# Binder mutations against a DUF4258 domain-containing protein

The binder covers a surface of strands, with adjoining loops and helices, on a DUF4258 domain-containing protein from a Chloroflexota bacterium. Hydrophobic side chains and histidines lie there alongside arginines and lysines.

Target sequence: MWAASNTKHVDRDHAERGITRDDVNEVLNDPRRIETTEVRKGTEHHAVTGSTRNGRVLFIIWVDHPDGRFPVHARRAGRKLAKEYFR

Starting minibinder, 93 residues: SDMYYDLEIPKKFPPKQVIVLLEVLVESDDKDEDLDFLVELIKILANFFKTGKLKDPEIRKDLIKYTKEIIKELDDEEQKKELKSIIKFLKSL

This is the structural model for those sequences.
Amino acid sequence: MWAASNTKHVDRDHAERGITRDDVNEVLNDPRRIETTEVRKGTEHHAVTGSTRNGRVLFIIWVDHPDGRFPVHARRAGRKLAKEYFR
Amino acid sequence: SDMYYDLEIPKKFPPKQVIVLLEVLVESDDKDEDLDFLVELIKILANFFKTGKLKDPEIRKDLIKYTKEIIKELDDEEQKKELKSIIKFLKSL
């Protein structure tokens, strides 16, 4: 079940003005993104730290889905992840 | 533009997917940035046990462990009280 088609608002994670589908796509296409993959309980999770085109560094978790990549969590990167991204 | 993230997404996921999301975030170096979200995930998972949607004793054990870990990081007394109540509930099963 997808919330992306019916979810048009930022959740309660305190993101400024929210994080949009475009923001997520920009991060996932960032050539400098840091991406790690973990398998837990038979489920593959992809953790991504990357930047939007306007310079916001985000942390995103997406999972595989029959319809493609399914982002399940997105927020601004904290200091540690932002530092790693800019290393 | 659509948002890829809200609290309704975890409620619609299979319970196994929700516990994995909790595990990934709790074990991350950046978990302090996610504390409020983690509290909400714990509430969703506890409700899965309350309604019988989730019965697995190993997952219940893991949830208790993670909830205790999150309590240690919280400053909000109301959140702590809620999570302690959830631990009591889970142990009663």

All structures and effects on binding described here come from computational prediction, not from laboratory measurement. Each variant carries one binder mutation and is compared with the parent sequence, the best design up to that point.

## F13M

Q: What does F13M do in a binder loop?

A: It is predicted to strengthen binding and joins the parent sequence. Phe13 rests against target Phe70 and Val72, whereas Met13 keeps only Val72. Binder Gln17 and Leu21 now reach target Thr43 and His45, respectively, so flexible methionine may let helix 2 settle closer.

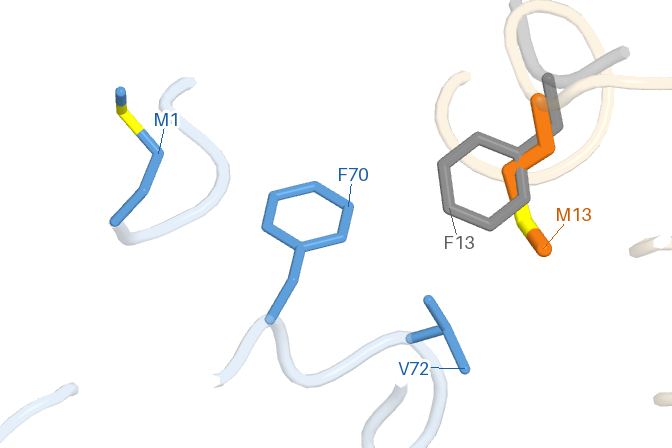
F13M beside target Phe70 and Val72, with the old side chain gray, the new one orange and target residues blue. Here and below, any dashes link polar atoms that lie close in one sampled model; the description keeps to bonds found in a majority of the models.

## M13V

Q: How does M13V fare at the same position?

A: It underperforms in silico. Val13 touches target Phe70 instead of Val72, and the binder shifts. Despite gains elsewhere, binder Val24 loses target His45, and binder Leu25 loses target Phe59 and His73. A short, branched residue may seat the binder less well.

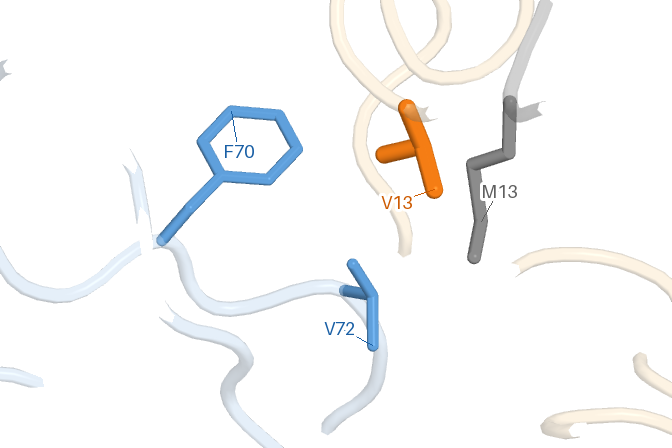
M13V with target Phe70 and Val72.

## L21V

Q: What follows from L21V in binder helix 2?

A: The variant comes out far behind in the prediction. Leu21 nestles against target His45, Ile61 and Val72, while with valine the binder cannot be placed reliably. Leucine's reach is probably needed to fill this largely hydrophobic patch.

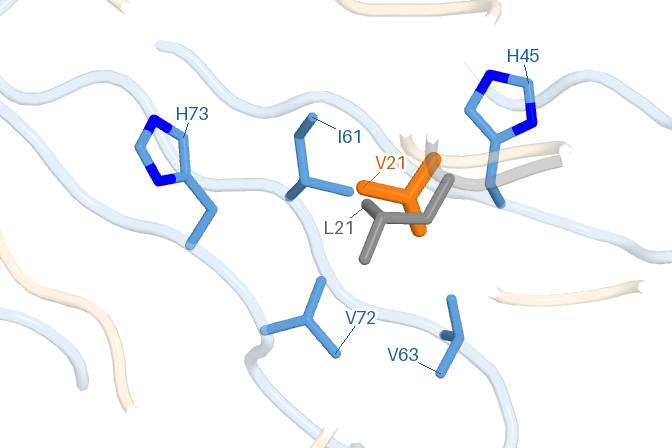
L21V with target His45, Ile61 and Val72.

## V24I

Q: Does V24I, one helical turn along, matter?

A: It is predicted to bind far more tightly and is carried forward. Val24 touches target His45; Ile24 also reaches target Glu38, and its extra carbon may fill spare space. Binder Gln17 gains packing and a backbone hydrogen bond with His45, although binder Glu23 loses its packing against target Arg40.

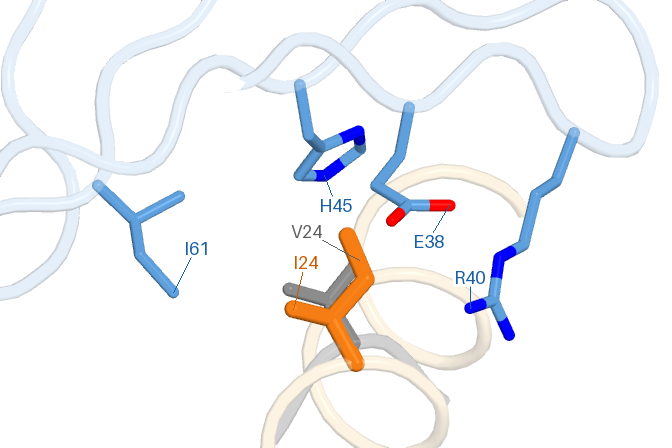
V24I with target Glu38, Arg40 and His45.

## E23W

Q: What is the effect of E23W in helix 2?

A: It is predicted to weaken binding greatly. Glu23 forms salt bridges with target Arg40 and Lys41, whereas Trp23 merely lies against Arg40. Aromatic bulk seems a poor substitute for negative charge beside these basic residues.

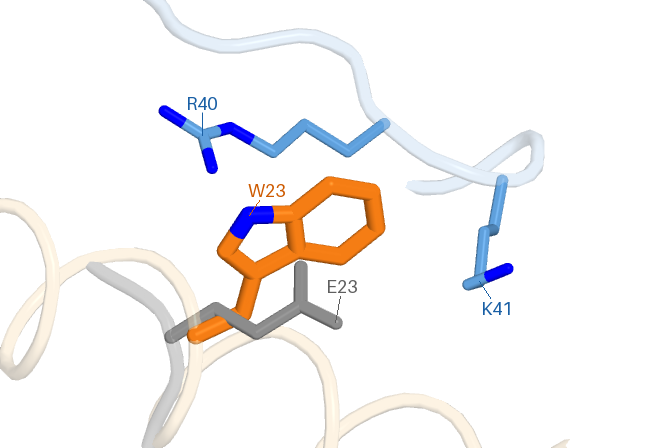
E23W with target Arg40 and Lys41.

## D6F

Q: How does D6F fare in the binder's N-terminal loop?

A: The variant comes out behind in the prediction. Asp6 has no stable target partner, while Phe6 meets target His14 and the stretch from Pro71 to Ala74. These added contacts do not explain the decline.

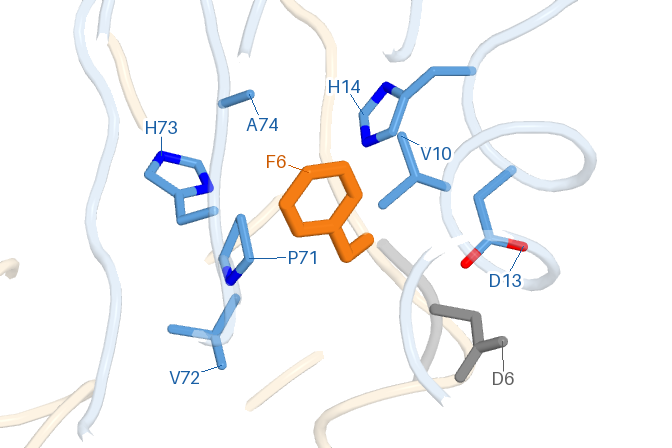
D6F with target His14, Pro71, Val72, His73 and Ala74.

## D30Y

Q: What happens with D30Y, in the loop after helix 2?

A: Predicted binding is much weaker. Asp30 makes a salt bridge with target Arg75, hydrogen-bonds to the backbone of target Gly78 and touches target Leu81. Tyr30 only grazes Arg75. Binder Ser28 gains a hydrogen bond to Arg75, but binder Glu33 and Asp34 lose contacts, suggesting that the small acid organizes this region.

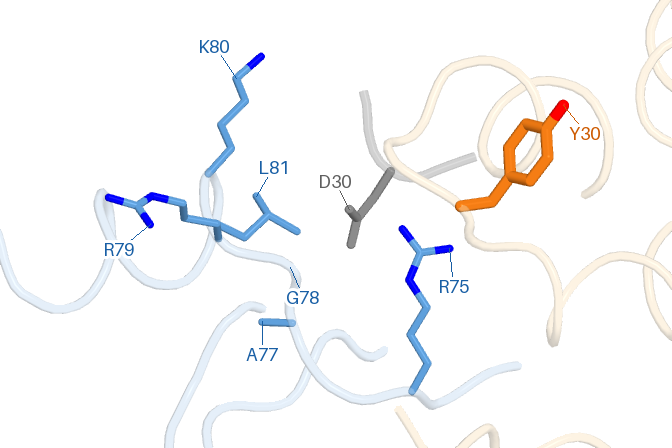
D30Y with target Arg75, Gly78 and Leu81.

## F37Q

Q: Where does F37Q, in binder helix 3, rank?

A: It underperforms by a wide margin in silico. Both side chains touch target His73, so the contacts alone give no explanation. An aromatic ring may fit against histidine better than a flexible amide does.

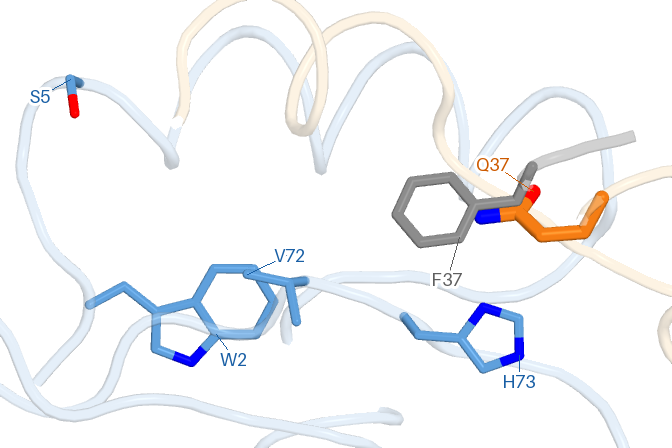
F37Q with target Val72 and His73.

## V20W

Q: What does V20W do in helix 2?

A: It is predicted to weaken binding sharply. Val20 fits against target Arg40, Lys41 and His45; with tryptophan, no dependable arrangement of the complex emerges. The large ring probably crowds this site.

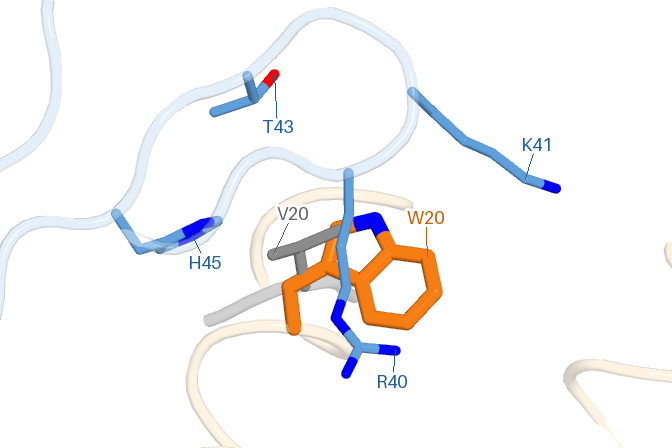
V20W with target Arg40, Lys41 and His45.

## D6I

Q: How does the loop mutation D6I compare with the parent sequence?

A: The variant is predicted to bind more weakly. Where Asp6 has no lasting contact, Ile6 just brushes target Ala74. The binder moves and its Gln17 stops packing against target His45, which may account for the loss.

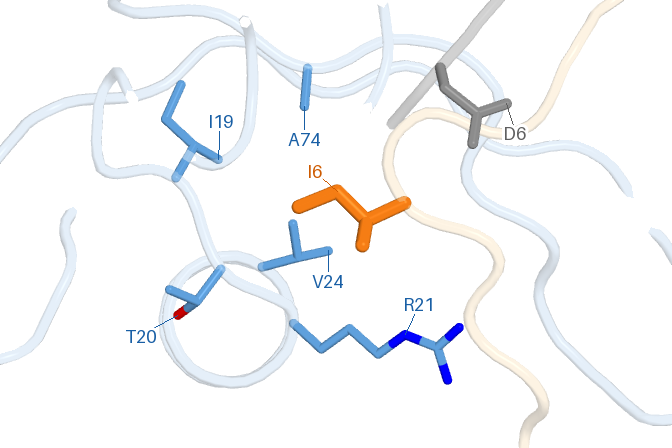
D6I with target Ile19, Arg21 and Ala74, the old binder overlaid on the new pose.

## L35N

Q: Does L35N in helix 3 make a difference?

A: It comes out behind in the prediction. Neither residue steadily touches the target, so contacts offer no reason. Asparagine favors helices less than leucine and may unsettle the binder's fold.

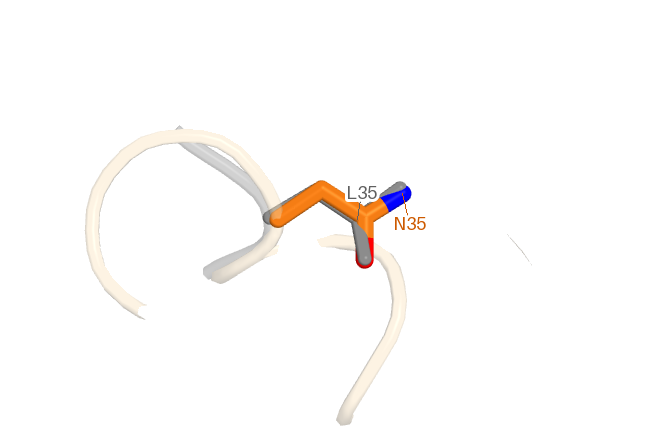
L35N, with no target residue near enough to draw.

## D36Y

Q: What about D36Y, next along helix 3?

A: This variant outperforms the parent sequence in silico and replaces it. Neither Asp36 nor Tyr36 holds a target contact, so the cause is unclear. Removing a charge from an acidic stretch of the binder might ease internal repulsion.

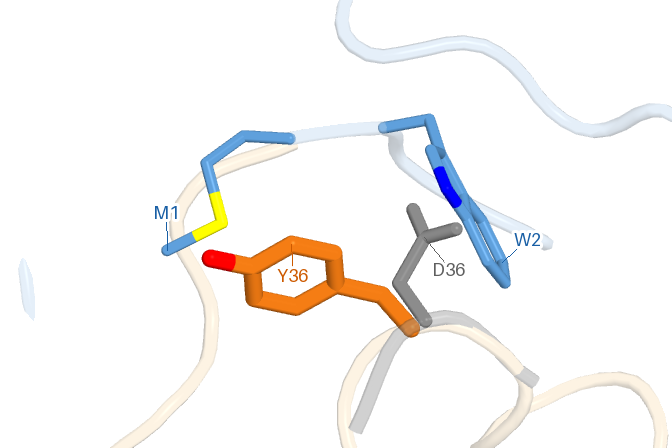
D36Y with target Met1 and Trp2, the old binder overlaid on the new pose.

## D6F again

Q: How does D6F fare with Tyr36 present in the binder?

A: It underperforms in silico. Unlike the unengaged Asp6, Phe6 lies against target Val72, His73 and Ala74. The binder shifts and its Asp2 reaches target Arg17. Extra contact again brings no benefit, perhaps because this loop prefers a polar residue here.

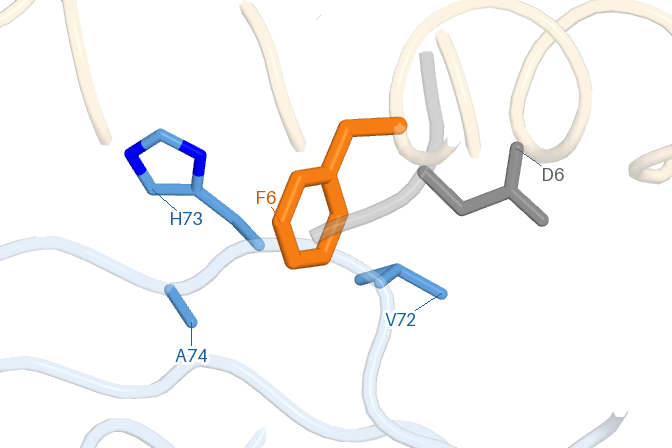
D6F with target Val72, His73 and Ala74, the old binder overlaid on the new pose.

## Q17Y

Q: What results from Q17Y in helix 2?

A: Binding is predicted to weaken. Tyr17 retains glutamine's contacts with target Thr43 and His45, including the backbone hydrogen bond, and adds target Val63. However, the binder shifts and its Leu21 loses His45, so the ring may displace useful packing.

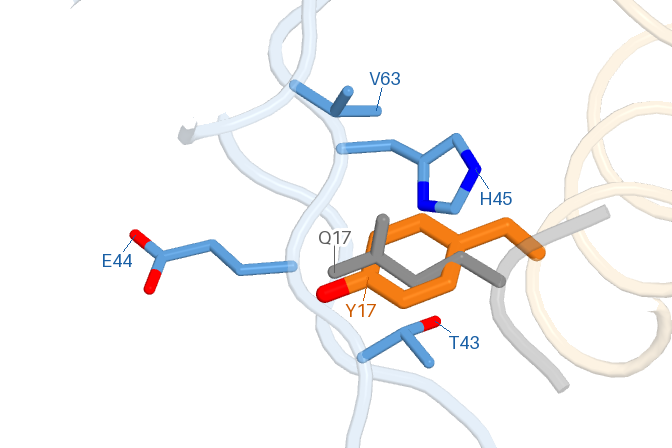
Q17Y with target Thr43, His45 and Val63.

## I9G

Q: How does I9G in binder helix 1 turn out?

A: It falls far behind in the prediction. Ile9 covers target Phe70 and Val72, whereas Gly9 scarcely reaches Phe70 and the binder moves. Losing the side chain probably costs both hydrophobic packing and helix stability.

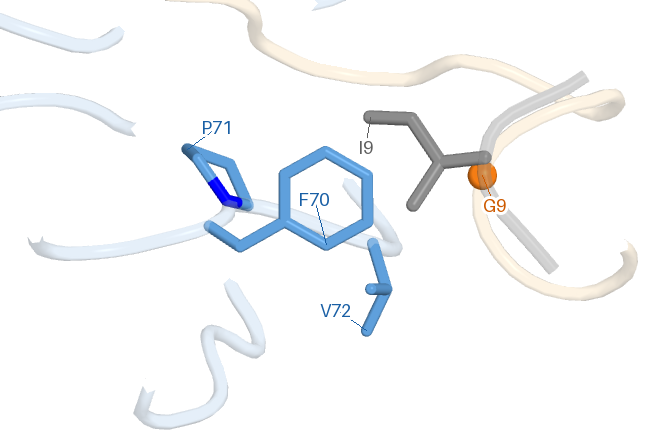
I9G with target Phe70, Pro71 and Val72.

## F37E

Q: What does F37E do in helix 3?

A: The variant is predicted to bind more weakly. Glu37 touches target His73 as Phe37 does, but the binder repositions: its Tyr5 gains His73 while its Leu21 loses target His45. As with glutamine, a polar chain seems unable to replace the ring.

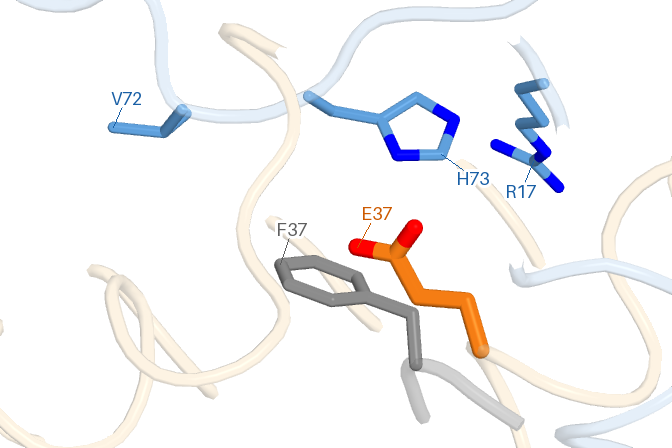
F37E with target Arg17, Val72 and His73.

## The final design and the target's preferences

The best design is F13M+V24I+D36Y, which comes out far ahead of the start in the prediction and has a confidently modelled interface.

Final sequence: SDMYYDLEIPKKMPPKQVIVLLEILVESDDKDEDLYFLVELIKILANFFKTGKLKDPEIRKDLIKYTKEIIKELDDEEQKKELKSIIKFLKSL

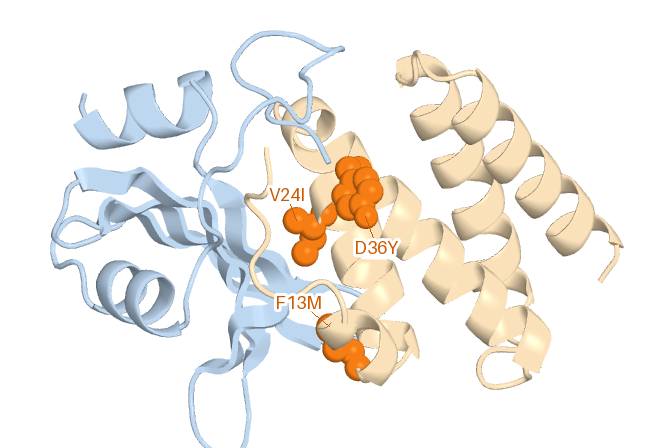
The whole final complex, target pale blue and binder pale orange, with the F13M+V24I+D36Y side chains as orange spheres.

The predictions favor hydrophobic side chains sized to fit the target's strands. In binder helix 2, these are compact Val20, longer Leu21 and Ile24 around target His45, with binder Leu25 against target Phe59, Ile61 and His73. Binder Ile9 and Met13 cover target Val72, and aromatic binder Phe37 meets target His73. Glutamine is preferred to tyrosine at binder position 17, and tyrosine to aspartate at position 36, away from any steady contact.

They also favor acids facing the target's basic residues. Binder Glu23, Glu27 and Asp62 pair with target Arg40 or Lys41, and binder Asp34 with target Arg75. Binder Asp30 is worth keeping, although in the final model it touches only target Leu81.

In the binder, the predictions argue against bulky aromatics at positions 17, 20, 23 and 30, shorter side chains at 9, 13 and 21, polar replacements at 35 and 37, and hydrophobic ones at 6, even when these add contacts.